User: The target is the tail terminator.

Target sequence: MTLVPPVGPLVAARAYLLDELAARSNPLPVGASPPEGEPGSYALLSRPGSNKDVFLGHYLIRVRVFDSDVVRLERNADLLHGLLCGANHRKVHTPEGDVWITGATHHYGPADLDDPDVPLFGMQAAVFWTIGLKPNRRS

Starting binder: QDSDEDREYRIFKLFLRMGAKAVEAKMKANGSSQLGSFLAAAKSGDDDEREHALLYGISQNLSEDERRAIFDEAKALV

In silico complex, binder last:
């Protein structure tokens, strides 16, 4: 049995965070890779771990935030972590379709991140998201 | 044509039905204040919302071992 989420977890996380940031007039770019140019502020999403439990997928959602301003950095890292934790029992609308976030629980951070390849201050956090899985359909 | 939503989907639907019954029994035994809202959500006419509510209730109230046991039984019945 091939079980898949209706929408990929990172697609869901990005769409959710961008919607919540837009509602707060926060221009922070969020994506899986650094934005083009040399932005002074941005966030990267990744999924370093996952586990499947019958019809439930458990996904570790990691966010890394970078900023030239340490005060803005902490504010945005706390916000993104809080938003990810707040996704519990919410429906997310994405370009690939809708998906329910069945669970969201704190895992790690926010905490300072030192990345020698990034000339900005950094922080990171992680949250577990649970998403319902369904049999993969062909057609 | 639609394959009656193939065997895998029949297992999924049966799992949700059996899981809901186990959740209800557990909530009744524990005197849970969430029983009424769970039963109401389980009767939702929107398939996507109902399936989410059932999975949410199953994830919050059943252990991993209980979920796996129900899944194995559902597979055997389909």
């Amino acid at each position: 049995m091939t079980l898949v989420p209706p929408v990929g977890p990172l697609v869901a996380a990005r769409a959710y965070l961008l919607d919540e940031l837009a509602a707060r007039s926060n221009p922070l770019p969020v994506g899986a890779s650094p934005p083009e140019g040399e932005p002074g502020s941005y966030a990267l999403l990744s999924r370093p771990g996952s586990n499947k439990d019958v019809f439930l997928g458990h996904y570790l959602i990691r966010v890394r935030v970078f900023d030239s301003d340490v005060v803005r950095l902490e504010r945005n890292a706390d916000l993104l972590h809080g938003l990810l934790c707040g996704a519990n029992h919410r429906k997310v609308h994405t370009p690939e379709g809708d998906v329910w976030i069945t669970g969201a629980t704190h895992h790690y951070g926010p905490a300072d991140l030192d990345d020698p390849d990034v000339p900005l201050f950094g922080m990171q956090a992680a949250v577990f998201w649970t998403i319902g899985l369904k049999p993969n359909r062909r057609s | 044509q639609d394959s009656d939503e193939d065997r895998e989907y029949r297992i999924f639907k049966l799992f949700l039905r059996m899981g809901a019954k186990a959740v209800e029994a557990k909530m009744k035994a524990n005197g849970s204040s969430q029983l009424g809202s769970f039963l109401a959500a389980a009767k939702s006419g929107d398939d996507d919302e109902r399936e989410h509510a059932l999975l949410y209730g199953i994830s919050q109230n059943l252990s991993e071992d209980e979920r796996r046991a129900i899944f194995d039984e559902a597979k055997a019945l389909v």

Expert: All structures and binding effects here are computed; none are measured.

User: The first design makes two binder replacements, F15L and E51K. F15 rests on target V54 and F55, and E51 forms a salt bridge with target K134. Are they a predicted help, a hindrance, or neither?

Expert: A large hindrance, so the starting binder remains the current lead. L15 reaches only F55, and K51 finds no steady partner. A smaller side chain and a positive charge near K134 could both hurt.

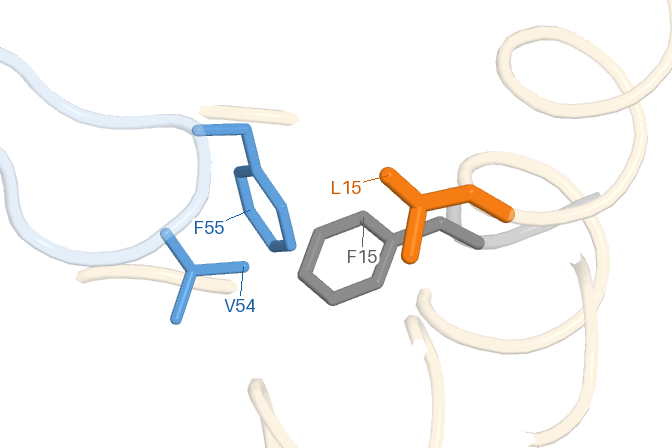
F15L beside target V54 and F55, with the old side chain gray, the new one orange and target residues blue. Dashes in these pictures mark polar contacts in a single prediction; some don't hold up in repeat predictions, and the text doesn't count them.

User: Binder H52 hydrogen-bonds to target H89 and lies against H89, W100 and T102. Does H52M do anything to predicted binding?

Expert: Yes, it weakens it. M52 touches target W100 and K134 but leaves H89 and T102. Methionine probably lacks the polar tip this site suits.

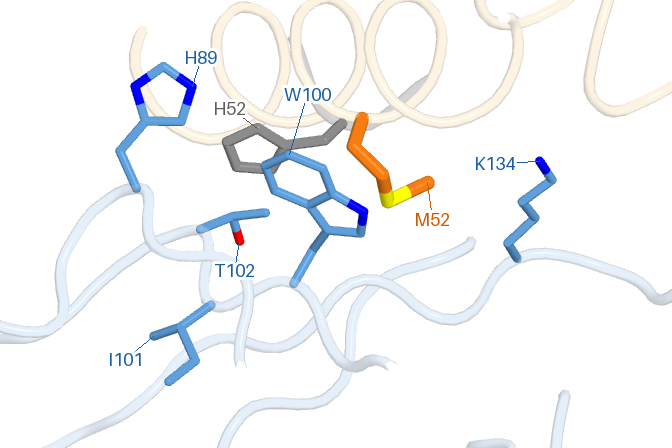
H52M with target H89, W100, T102 and K134.

User: Next, F15L comes with E64R. Binder E64 sits against target D53, a like charge. Does this design hold on more tightly in the model?

Expert: Seemingly not; its grip loosens. R64 makes a salt bridge with D53, but L15 again misses target V54, and binder F12 and F71 lose target F55. The disrupted packing may outweigh the new charge pair.

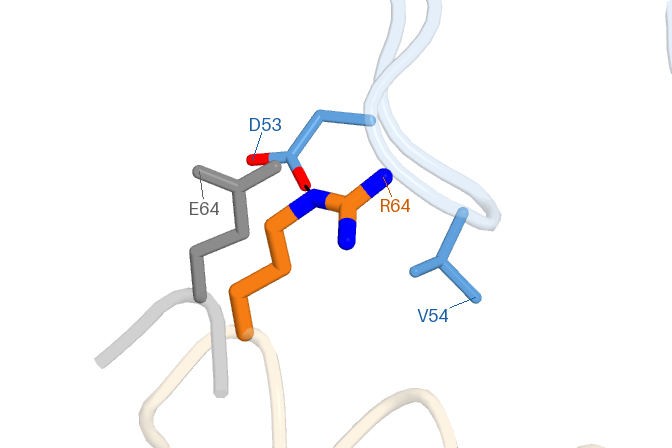
E64R with target D53 and V54.

User: Binder L55 leans on target L56. Where is L55V predicted to land relative to the current lead?

Expert: Below it. V55 only grazes target L56, T102 and G132. Valine is shorter and less comfortable in a helix, and either could matter.

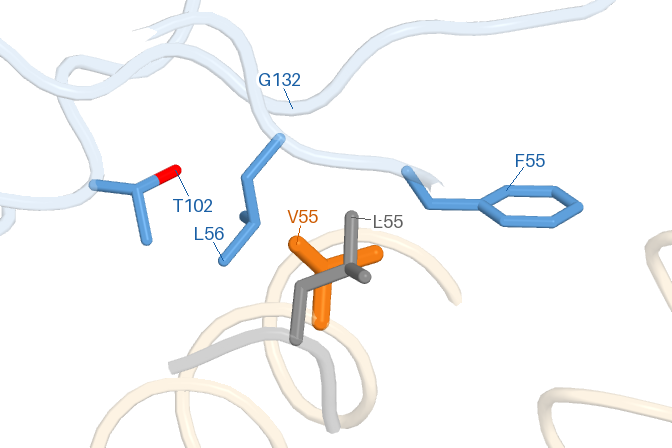
L55V with target L56, T102 and G132.

User: Binder F15 and F71 share target V54 and F55, and F71 also reaches target M1. What is the predicted verdict on F15W with F71Y?

Expert: Little difference, so neither is kept. Both new rings cover V54 and F55, though Y71 misses M1. This hydrophobic patch seems to accept other aromatics.

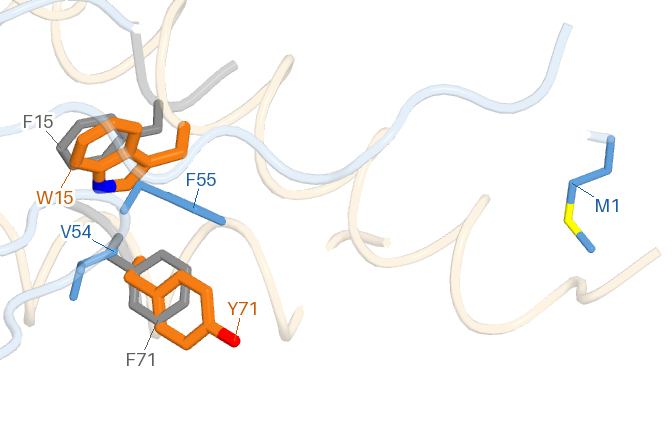
F15W and F71Y with target M1, V54 and F55.

User: Binder E8 touches target M1 and P135. Does E8G change computed binding at all?

Expert: Not really, and the current lead stays. G8 barely brushes either, and binder I11 also loses M1, suggesting these contacts contribute little.

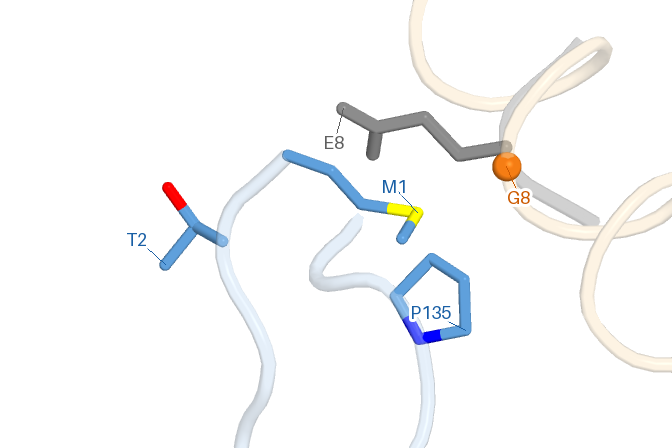
E8G with target M1 and P135.

User: Is F71N, replacing the binder's ring against target M1, V54 and F55, expected to tighten the hold?

Expert: Seemingly not; the hold loosens. N71 retains only V54. A small polar amide is probably a poor cover for the greasy F55.

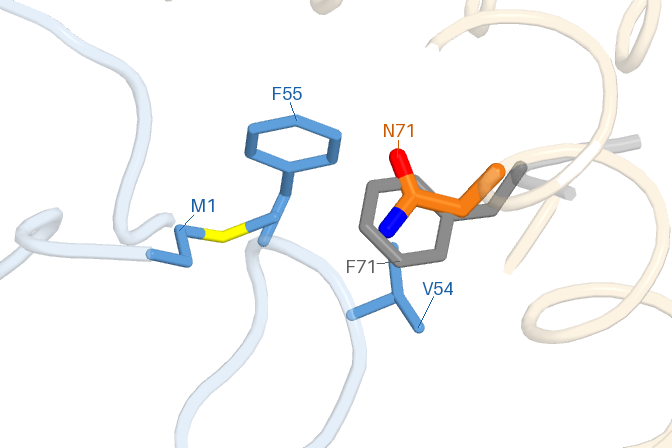
F71N with target M1, V54 and F55.

User: Binder Y56 lies on target H89 and T102. Where does the model place Y56H, combined with F71Y at the V54 and F55 patch?

Expert: Below the current lead. H56 keeps both contacts and adds hydrogen bonds to target N88 and the T102 backbone, while binder H52 stops packing against H89. Y71 again misses target M1. The contacts don't clearly explain the drop.

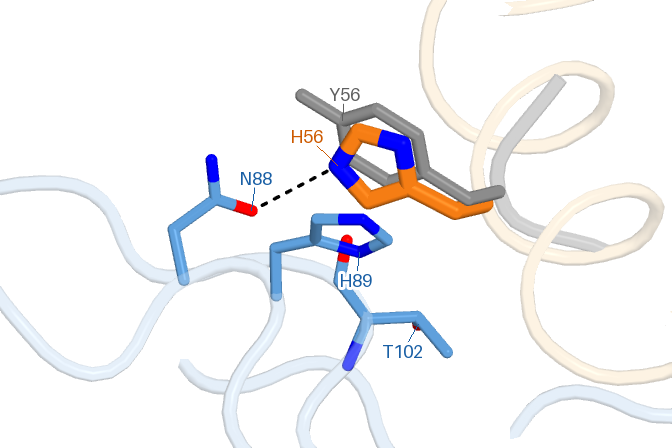
Y56H with target N88, H89 and T102.

User: Back to binder H52, which meets target H89, W100 and T102. Is H52Q a predicted help or hindrance?

Expert: A help, and it becomes the current lead. Q52 keeps all that packing and hydrogen-bonds to both H89 and T102. Its flexible amide can donate and accept hydrogen bonds, which likely explains why it gains where methionine loses.

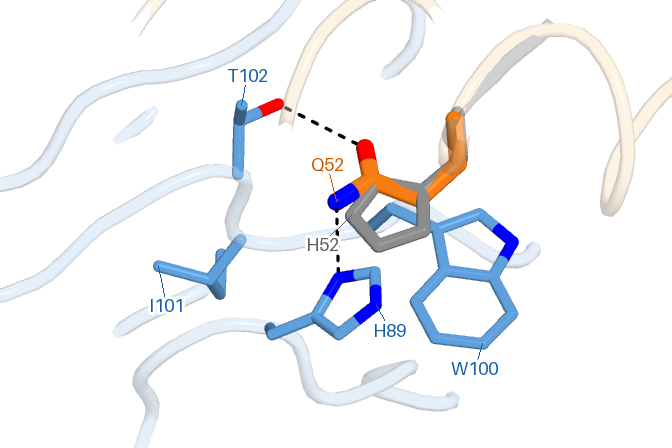
H52Q with target H89, W100 and T102.

User: Binder F12 nestles against target F55, K134 and P135. Does F12W affect predicted binding?

Expert: Yes, it weakens it greatly. W12 keeps those contacts and reaches target W100, but binder Q52 loses its hydrogen bond to H89. The bulkier ring may disturb that neighboring site.

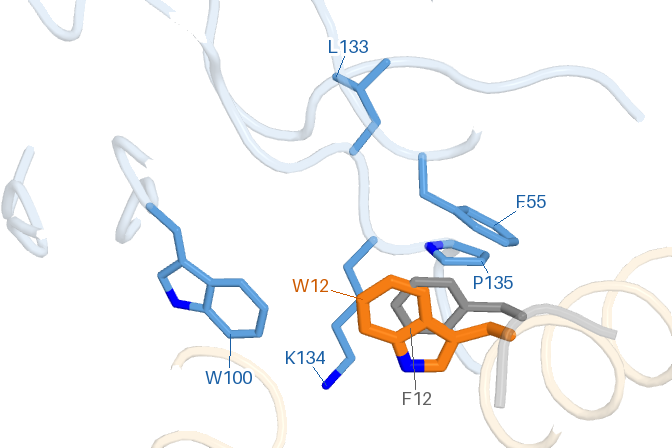
F12W with target F55, W100, K134 and P135.

User: E51Q and Y56M replace the binder's partner for target K134 and its ring on target H89 and T102. Is the modelled grip any tighter?

Expert: Seemingly not; it is far looser. Q51 hardly touches K134. M56 contacts H89, W100 and T102, but binder Q52 loses both hydrogen bonds. Those losses and the missing salt bridge are plausible causes, though the replacements can't be separated.

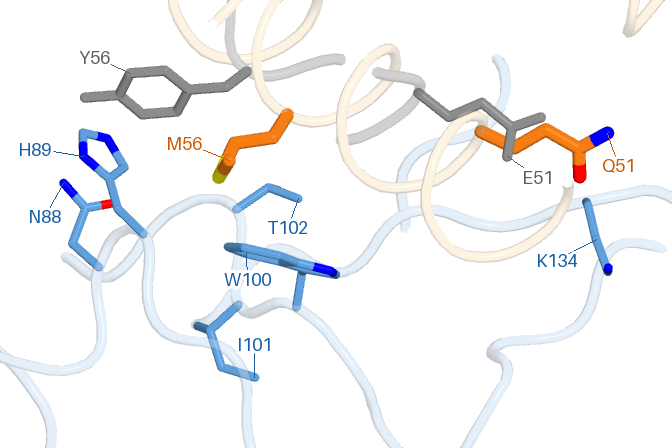
E51Q and Y56M with target H89, W100, T102 and K134.

User: Binder E51 pairs with target K134, while E64 neighbors target D53. Where is E51R with E64V predicted to land?

Expert: Far below the current lead. V64 touches D53 without the repulsion, but R51 puts a positive charge beside K134, and binder Q52 comes away from target H89. Every design lacking E51 so far fares much worse, which points to that salt bridge.

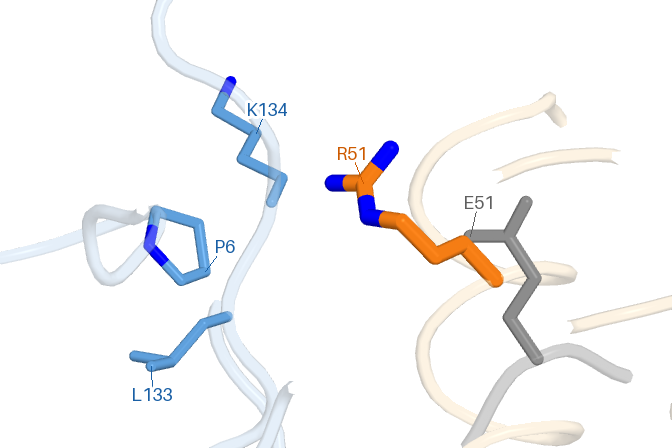
E51R with target L133 and K134.

User: Binder S59 only skims target L56 and T102, and binder R68 skims target V54. What is the predicted verdict on S59F with R68P?

Expert: A large hindrance. F59 meets target F55 and L56, and P68 has no steady contact. The binder shifts, losing its E51 salt bridge and Q52's hold on target H89. Proline may distort the fourth helix, or the new ring may crowd the interface.

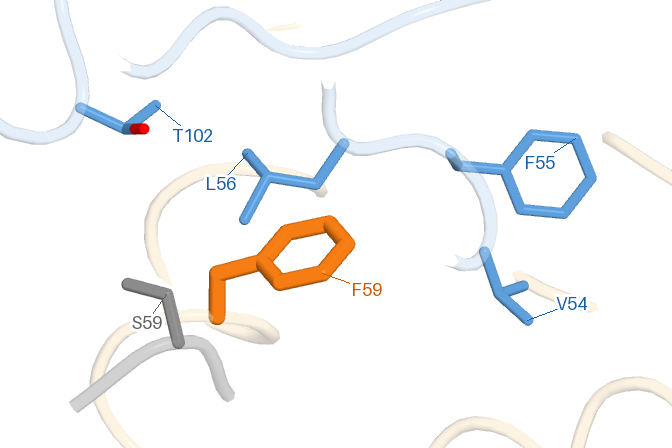
S59F with target F55, L56 and T102.

User: Now F12W, at the contact with target F55, K134 and P135, comes with S59N, near target L56 and T102. Does the pair do anything to computed binding?

Expert: Yes, it strengthens it, and both join the current lead. W12 keeps the old ring's contacts, N59 settles against L56, and binder I11 gains F55. Unlike with F12W alone, W12 stays off target W100 and binder Q52 keeps its bond to H89. N59 may help the larger ring seat differently; S59N alone is untested.

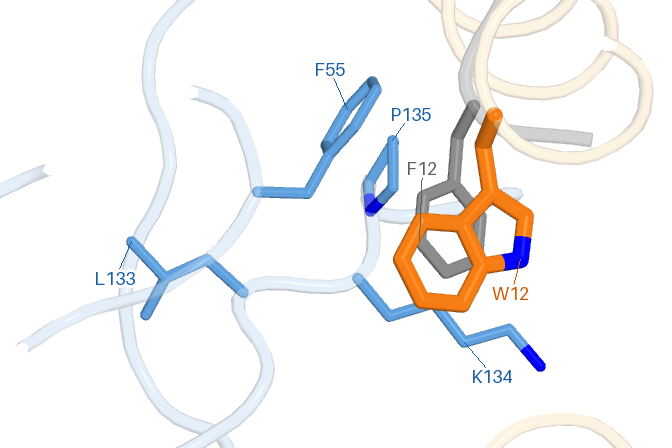
F12W with target F55, K134 and P135.

User: Binder Q1 and D6, near the start of the chain, have no steady target contacts. Do Q1H and D6N give a tighter predicted hold?

Expert: Seemingly yes, and both carry forward. H1 stays free, while N6 makes a backbone-to-backbone hydrogen bond with target R137 and rests against R138. Binder E5 gains a salt bridge to R137, and Y9 reaches target N136. Engaging the target's tail probably helps, though neither replacement is tested alone.

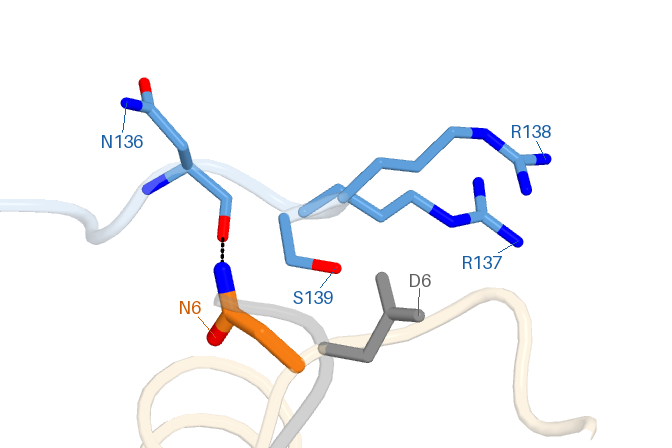
D6N with target N136, R137 and R138.

User: Binder N6 holds target R137 and R138, and F71 covers target M1, V54 and F55. Where does N6Q with F71M land in the predictions?

Expert: Far below the current lead. The model finds no reliable binding arrangement, so there are no contacts to interpret. Losing the ring at 71 would fit the F71N result, but N6Q could also be responsible.

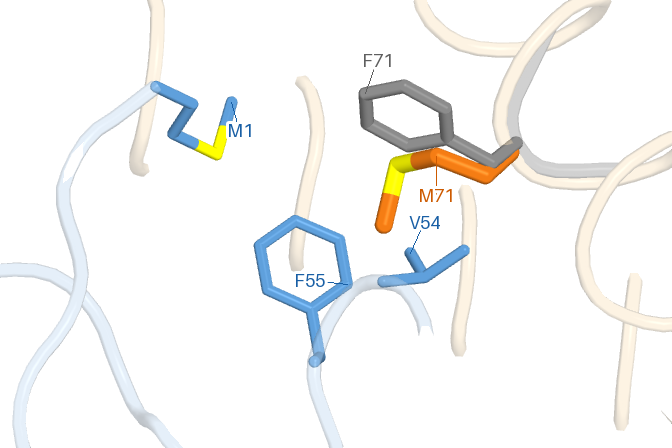
F71M, laid onto the earlier design's pose, with target M1, V54 and F55.

User: Binder F15 sits on target V54 and F55. Is F15M predicted to help, hinder, or do neither?

Expert: It hinders greatly. Like leucine, M15 keeps F55 but misses V54, and binder N6 loses target R137 and R138. A broad aromatic ring seems necessary to span this patch.

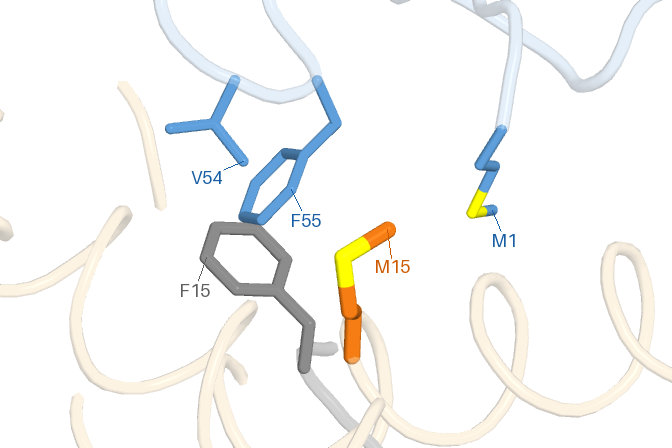
F15M with target V54 and F55.

User: Which design is best overall?

Expert: The one carrying Q1H, D6N, F12W, H52Q and S59N. It is predicted to bind far better than the start, with a confidently modelled interface.

Final binder: HDSDENREYRIWKLFLRMGAKAVEAKMKANGSSQLGSFLAAAKSGDDDEREQALLYGINQNLSEDERRAIFDEAKALV

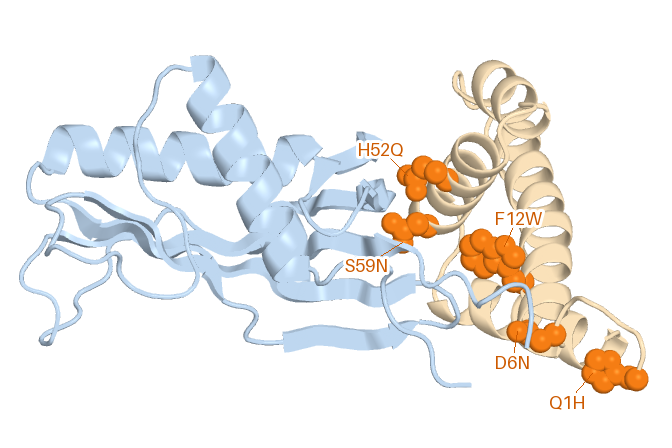
The final complex, with the target pale blue, the binder pale orange and side chains that differ from the start as orange spheres.

User: What does this target want from a binder?

Expert: The predictions favor aromatic rings at binder positions 15 and 71, covering target V54 and F55. Position 12 adds a ring against target F55, K134 and P135, with tryptophan favored only alongside N59, which touches target L56.

On the polar side, they favor glutamine at binder 52, bonding to target H89 and T102, and glutamate at 51, facing target K134. Binder Y56 is worth keeping on H89 and T102, although the evidence for 51 and 56 comes from paired replacements. Binder E5, N6 and Y9 engage the target's tail around R137. Binder R67 pairs with target D53 but is never varied, and E8 seems dispensable.

The predictions argue against non-aromatic residues at binder 15 or 71, a neutral or positive residue at 51, methionine at 52, valine at 55, and S59F combined with R68P. New contacts alone are a poor guide, since several designs gain them and still bind worse in the model.